Side-chain replacements in a nanobody designed against a DUF1874 domain-containing protein

Target, a DUF1874 domain-containing protein: MNLISKEETMLYILNSFPNSLYPTTPGGVITSTCISEKEARTLLSTIEWTSALGHLSTAELLSTRLGVDLNVNRVQVPSGAEYLVALFVSPRRLAEGEKWLEEDILNFNINYILVK

Starting nanobody, numbered sequentially along the chain: EVQLQASGGGLVQAGGSLRLSCAASRSDSPIYRGGWYRQAPGKQRELVASIFGGGSTKYPDSVKGRFAISRDNAENTVYLQMNSLKPEDTAVYYCNTLFPDSDYFWGQGTQVTVSS

Folding the sequences together gives this model.
């Protein structure tokens, strides 16, 4: 008997809403809740998570803000999972090869959305 | 409120070593993420080492293999061991720390000067 085979919550960390997140069954519902950055950090310290981030600059930015080592991981996220979506609007475009300065990263307005 | 006490800067000959430390006054929570940064005159501040909540570390290519970040949660202190120092490592070094329930805290800078 393997009690570890009971469902474990896997949280996918994203910076956008992929099409696969939305239900395709009529009457399907997803629930989204805006949470604070401190709540997001607490969640990441208490449940199993994986990155689904596609770009290194985003992974580095969110690693700094969330305090965990997020890597680039270009995967198809499954339907029916839990998702932490980090949304932000860049205050400017980065030049080729440019990275955000640490002070810029710390001052971004990031909205965190927990989606189930 | 957390106070950070940084120490260990100074003058060293090329090829030498220094160890920087950054002690946090808080003792009720472990440091979740620590970072060391440097800024030379006329240059942008750059991250030179990160340690994350899970213990993983990251370094830019310019210091990889020469610098090592570590954390002592019993002392709430983040260290930067700098080996094989070069004149281009001359800069003011800054540390920061993140606790899960808080914003980042920054220490004052400490001057590192590497003579040729």
């Amino acid at each position: 008997m393997n009690l570890i085979s009971k469902e474990e919550t896997m949280l996918y960390i994203l910076n956008s809403f992929p099409n696969s997140l939305y239900p395709t069954t009529p009457g399907g519902v997803i629930t989204s809740t805006c949470i604070s950055e401190k709540e997001a950090r607490t969640l990441l310290s208490t449940i199993e998570w994986t990155s689904a981030l596609g770009h290194l600059s985003t992974a580095e930015l969110l690693s700094t803000r969330l305090g965990v080592d997020l890597n680039v991981n270009r995967v198809q996220v499954p339907s029916g999972a839990e998702y932490l979506v980090a949304l932000f609007v860049s205050p400017r475009r980065l030049a080729e090869g440019e990275k955000w300065l640490e002070e810029d990263i710390l001052n971004f307005n990031i909205n965190y959305i927990l989606v189930k | 409120e957390v106070q950070l006490q940084a120490s260990g800067g100074g003058l060293v000959q090329a090829g030498g070593s220094l160890r920087l430390s950054c002690a946090a006054s808080r003792s009720d929570s472990p440091i979740y993420r620590g970072g060391w940064y440097r800024q030379a005159p006329g240059k942008q501040r750059e991250l030179v080492a990160s340690i994350f909540g899970g213990g993983s570390t990251k370094y830019p290519d310019s210091v990889k293999g020469r610098f090592a970040i570590s954390r002592d949660n019993a002392e709430n202190t983040v260290y930067l061991q700098m080996n094989s120092l070069k004149p281009e490592d001359t800069a003011v070094y800054y540390c920061n720390t993140l606790f899960p329930d808080s914003d980042y805290f920054w220490g004052q800078g400490t001057q590192v000067t590497v003579s040729s």

All structures and binding outcomes described here were computed, and none was measured.

1. The first variant combined the nanobody replacements R33T in CDR1 and K58N in CDR2, and was predicted to diminish binding. In the starting design, R33 lay against target T64 and G67, and K58 formed a salt bridge with target D69. The variant could not be placed reliably on the target. Loss of reach or of positive charge may have been responsible, and the starting design remained the baseline.

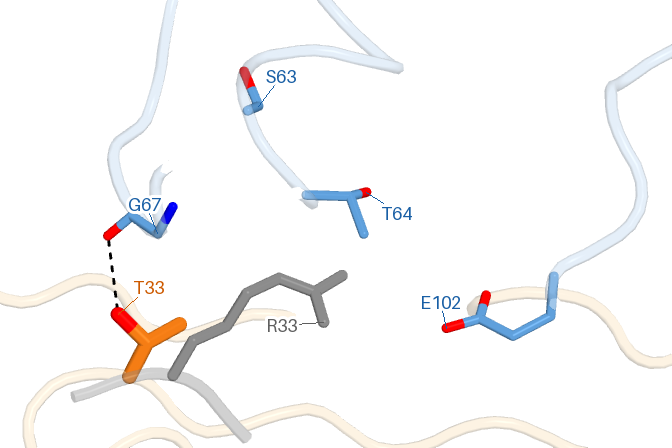
R33T near target S63, T64, G67 and E102, with the old side chain in gray, the new one in orange and target residues in blue. Only one of the repeated predictions is pictured each time, with dashes for its possible hydrogen bonds; a bond that most other predictions lack is treated as absent in the text.

2. L98Q in CDR3 gave a predicted loss of binding. L98 had rested against target R41, whose long side chain offers a hydrocarbon surface as well as a charge. A polar amide may have suited that surface less well, although no dependable pose was available to show this.

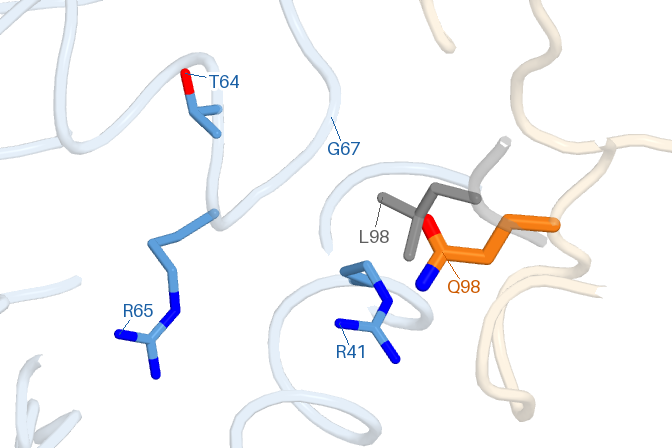
L98Q beside target R41, T64, R65 and G67.

3. With F52L in CDR2, computed binding went down sharply. The phenylalanine ring had covered target S63, V68 and D69, whereas the leucine variant had no well-defined binding position. Since leucine is also hydrophobic, the size and flat shape of the ring probably mattered.

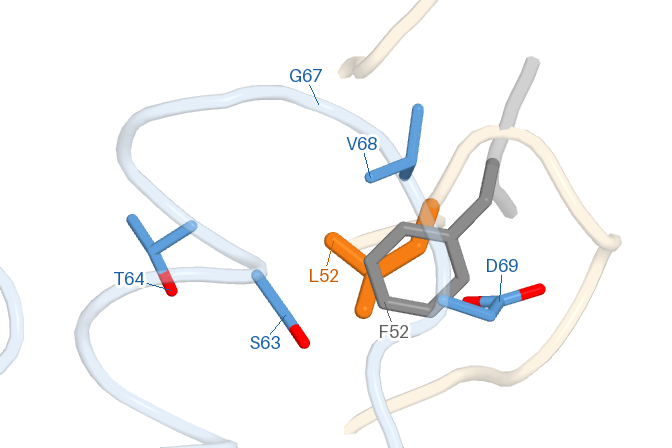
F52L with target S63, T64 and G67 to D69.

4. The paired CDR2 replacements F52Y and G53N were predicted to boost binding. Y52 kept the ring contacts with target S63, V68 and D69 and also reached G67. N53 retained the backbone-to-backbone hydrogen bond that glycine had made with target G67. The wider ring contact was a plausible cause, but neither replacement was tested alone. Both were carried forward as the new baseline.

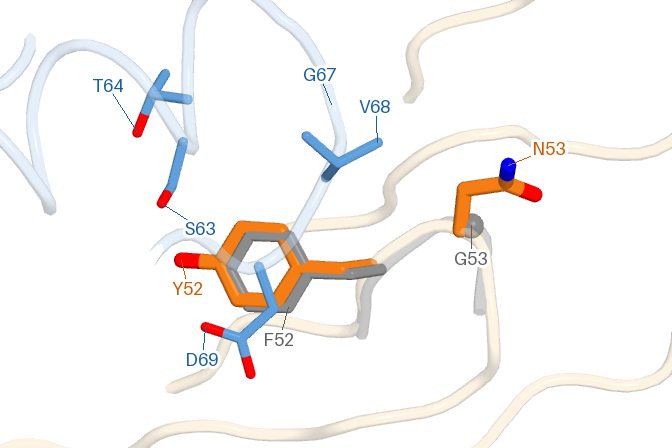
F52Y and G53N alongside target S63, T64 and G67 to D69.

5. The calculation disfavored L98V with S102K, both in CDR3. V98 still contacted target R41, but K102 only grazed it, and the backbone hydrogen bond from position 102 to that arginine disappeared. Nanobody Y104 also lost its hydrogen bond and packing with target T64, and nanobody S56 its packing with target D69, suggesting a disturbance beyond the replaced residues.

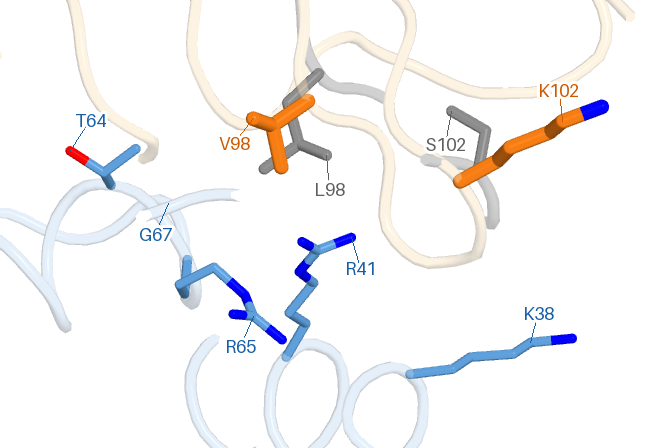
L98V and S102K near target K38, R41, T64 and R65.

6. Y32F in CDR1 together with D101Y in CDR3 lowered computed binding. In the baseline, Y32 rested on target S45, while F32 reached target R41, G67 and V68 as well. Position 101 exchanged a marginal contact with target K38 for packing against target T42. These broader contacts did not explain the loss.

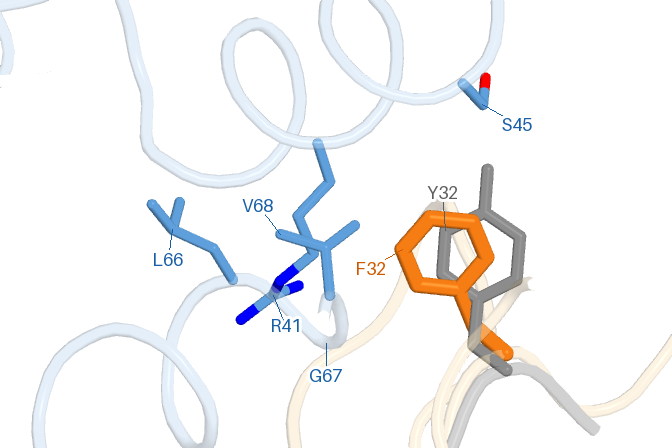
Y32F among target R41, S45, L66, G67 and V68.

7. Combining R33H and Y52I produced a large predicted loss. R33 and Y52 had together covered target S63, T64 and the G67 to D69 loop, and without them no reliable complex emerged. The result resembled that of F52L, which also removed the ring at position 52, though H33 may have contributed.

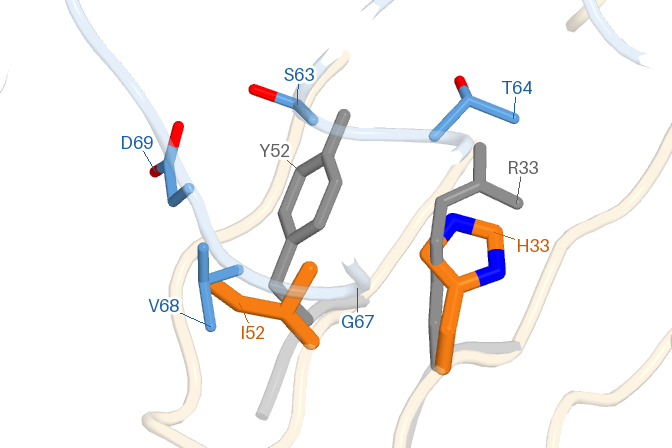
Y52I and R33H laid onto the earlier design's pose, with target S63, T64 and G67 to D69.

8. P100V in CDR3 brought a predicted gain in binding. Proline had made no consistent contact with the target, whereas valine packed against target R41 and formed a backbone hydrogen bond with it. Removing proline frees a backbone NH and relaxes a constraint on the loop, which may have let CDR3 settle against the arginine. V100 joined Y52 and N53 in the baseline.

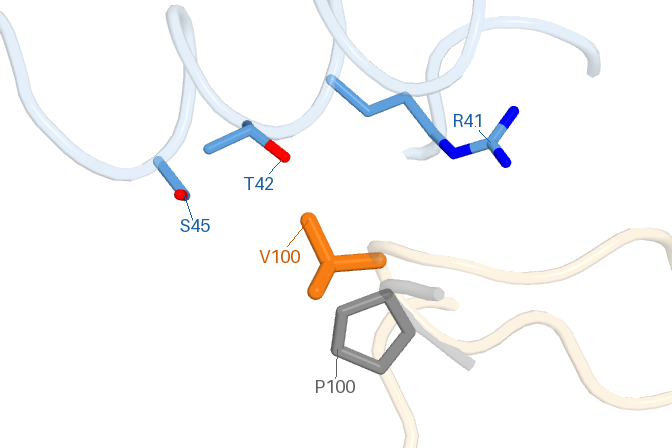
P100V next to target R41, T42 and S45.

9. A variant carrying Y32I and K58G was predicted to diminish binding. In the new baseline, Y32 hydrogen-bonded to the backbone of target R41 and lay against R41, S45, G67 and V68. I32 kept only the packing with R41 and G67, and G58 gave up the salt bridge to target D69. Nanobody L47 and Y52 also lost contact with target E102 and G67, respectively, and V100 lost its hydrogen bond. Either replacement could have accounted for the decline.

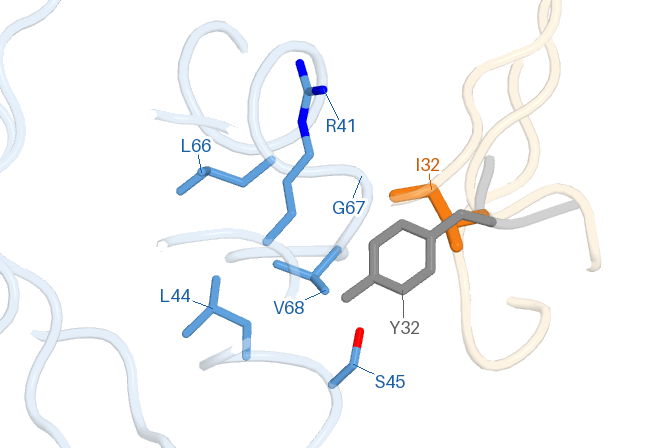
Y32I with target R41, L44, S45 and L66 to V68.

10. When Y52I was paired with D101W, computed binding fell steeply. D101 had only brushed target K38 and R41, while Y52 had spanned target S63 and G67 to D69. The variant's placement was too uncertain to assign contacts. Removal of the ring again seemed the likelier cause, but an effect of the bulky W101 could not be excluded.

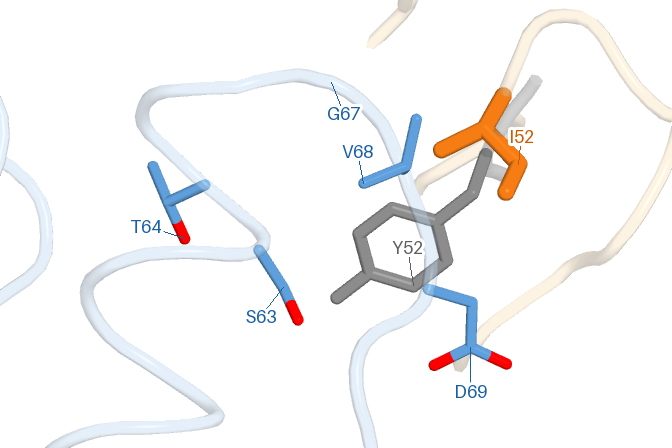
Y52I near target S63, T64 and G67 to D69.

11. R33S alone was disfavored by the calculation. Serine stayed in contact with target G67 but no longer reached target T64, suggesting that the length of arginine was useful here. A new salt bridge between nanobody R45 and target E103 evidently did not compensate.

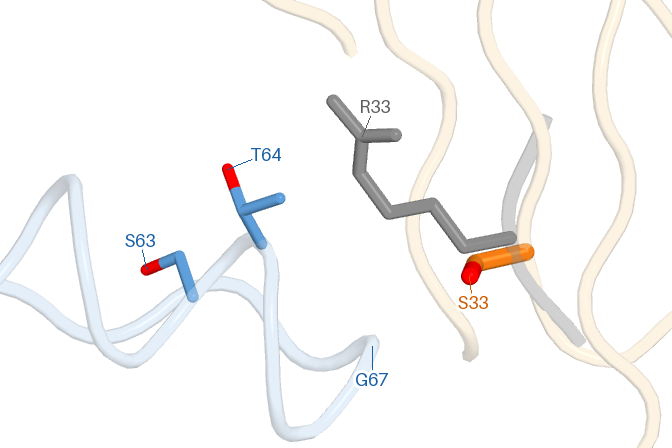
R33S beside target S63, T64 and G67.

12. The CDR3 replacement Y104T led to a predicted loss. Tyrosine had hydrogen-bonded to the backbone of target T64 and packed against T64 and L106. Threonine also carries a hydroxyl but was apparently too short, retaining only a faint contact with target L106. The salt bridge from nanobody R45 to target E103 appeared here too.

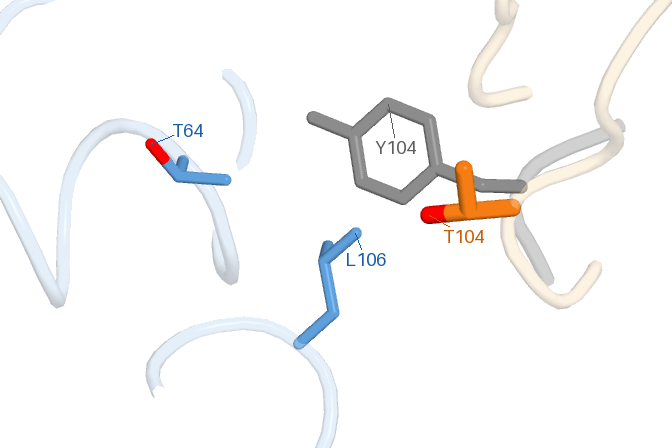
Y104T with target T64 and L106.

13. F99Y with D103T, both in CDR3, was predicted to diminish binding greatly. Position 99 only skimmed target R41 with either ring, and T103 lost the marginal contact of D103 with target K38. Farther away, nanobody Y32 parted from target V68, and nanobody L47 from target E102. These modest changes did not explain so large a loss, although an effect on loop shape was possible.

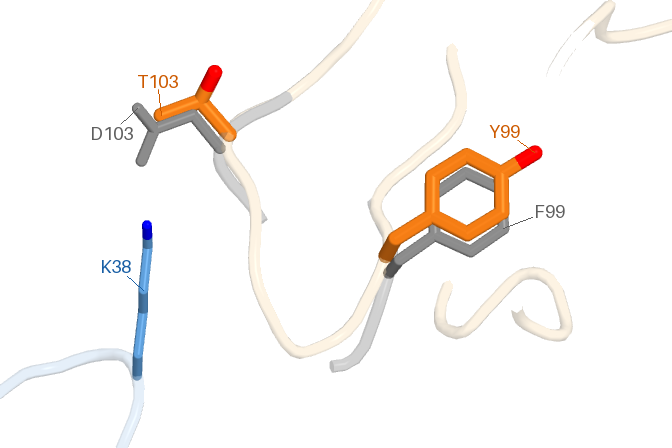
F99Y and D103T shown with target K38.

14. With K58N on its own, computed binding went down. The salt bridge to target D69 disappeared, and the shorter, neutral asparagine made no lasting contact in its place. This isolated one replacement from the first variant and supported a role for positive charge opposite D69.

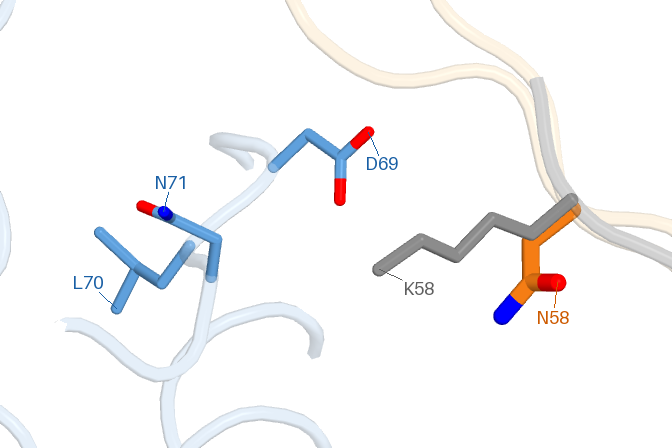
K58N near target D69, L70 and N71.

15. The calculation strongly disfavored Y52R. The tyrosine had lain across target S63 and G67 to D69, but the arginine variant adopted no trustworthy pose. Despite the nearby acidic D69, a flexible, positively charged side chain appeared to be a poor substitute for the ring.

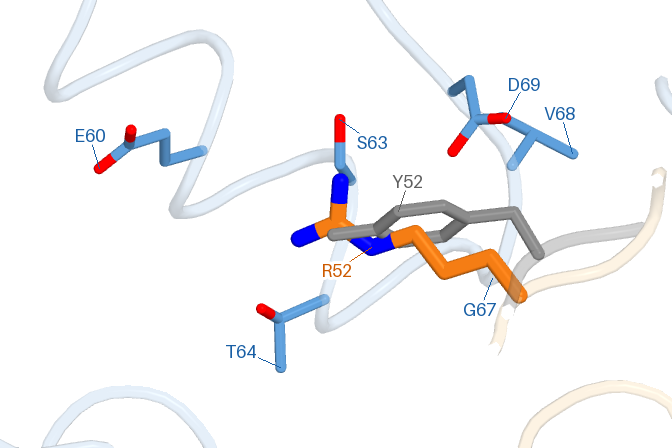
Y52R with target E60, S63, T64 and G67 to D69.

16. Y52W resulted in a large predicted loss. Tryptophan touched the same target residues as tyrosine and added a hydrogen bond to the backbone of target S63. However, nanobody N53 lost its backbone hydrogen bond with target G67, nanobody R33 lost its packing there, and nanobody Y32 lost its hydrogen bond to target R41. The larger ring probably fitted only by displacing neighboring parts of the interface.

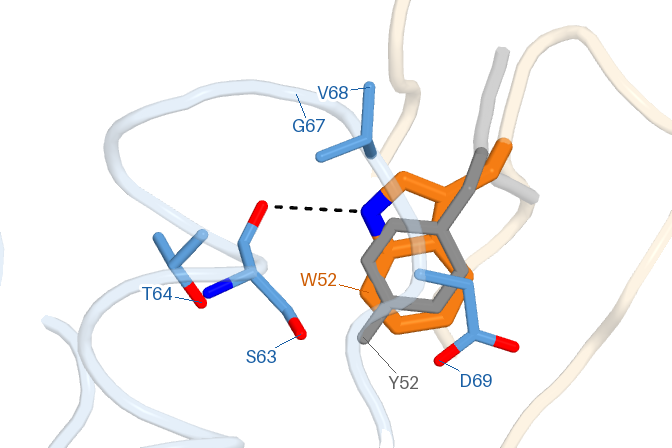
Y52W beside target S63, T64 and G67 to D69.

17. Computed binding dropped markedly with Y32E. Of the tyrosine's contacts with target R41, S45, G67 and V68, only a glancing one with G67 remained. Nanobody Y52 lost its contact with target G67, and V100 its hydrogen bond to target R41, although nanobody R33 gained a salt bridge with target E102. A carboxylate, which is costly to bury, seemed ill suited to a site that had held a ring.

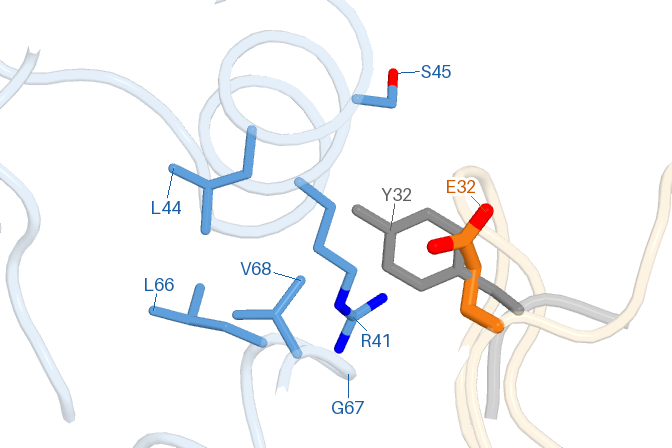
Y32E among target R41, L44, S45 and L66 to V68.

18. Y52T was predicted to diminish binding severely. Threonine contacted only target D69, giving up S63, G67 and V68. The backbone hydrogen bond from nanobody N53 to target G67 was lost, as was the packing of nanobody S56 against target D69. A hydroxyl on a small side chain evidently could not stand in for the tyrosine ring.

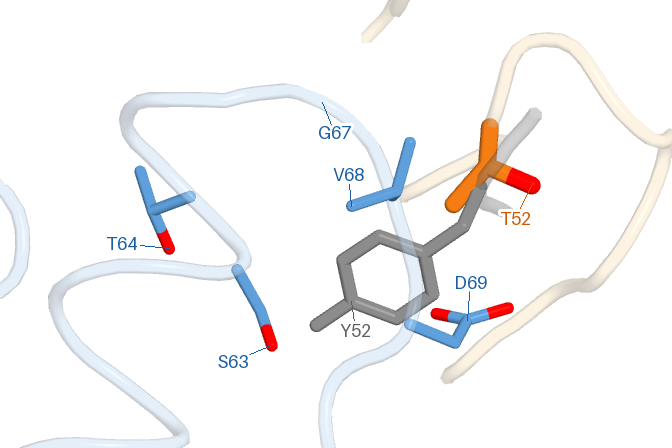
Y52T alongside target S63, T64 and G67 to D69.

The best design overall was variant 8, which carried F52Y, G53N and P100V. It showed a large predicted gain over the starting nanobody, and its interface was modelled with moderate confidence.

Final nanobody: EVQLQASGGGLVQAGGSLRLSCAASRSDSPIYRGGWYRQAPGKQRELVASIYNGGSTKYPDSVKGRFAISRDNAENTVYLQMNSLKPEDTAVYYCNTLFVDSDYFWGQGTQVTVSS

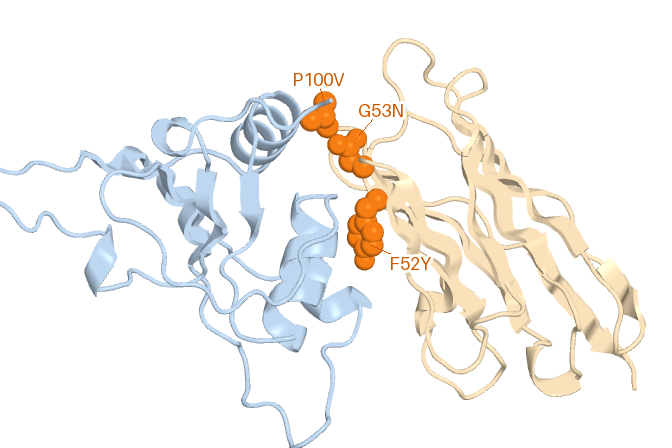
The whole final complex, with the target in pale blue, the nanobody in pale orange and the side chains that differ from the start as orange spheres.

Taken together, the predictions favored a binder that covered the target's G67 to D69 loop and the helical surfaces around R41 and T64. Nanobody position 52 was consistently sensitive and did best with a six-membered aromatic ring, with tyrosine favored in combination with N53. Aliphatic, small polar, charged and larger aromatic residues there all accompanied large predicted losses. Tyrosine was also preferred at nanobody positions 32 and 104, where it combined packing with a hydrogen bond to the target backbone.

Elsewhere, the calculation favored a long arginine at position 33 against target T64, a lysine at 58 opposite target D69, and hydrophobic L98 and V100 against target R41, with backbone hydrogen bonds to that arginine from positions 100 and 102. Framework residues Y37, Q44, L47 and W106 met the target patch of L101, E102 and L106 but were never varied. The predictions argued against shortening the contacting side chains, placing a polar residue at 98, or assuming that CDR3 residues with little contact could be changed freely. Added contacts did not ensure a predicted gain, and the favored replacements kept the backbone hydrogen bond to target G67 while extending the packing.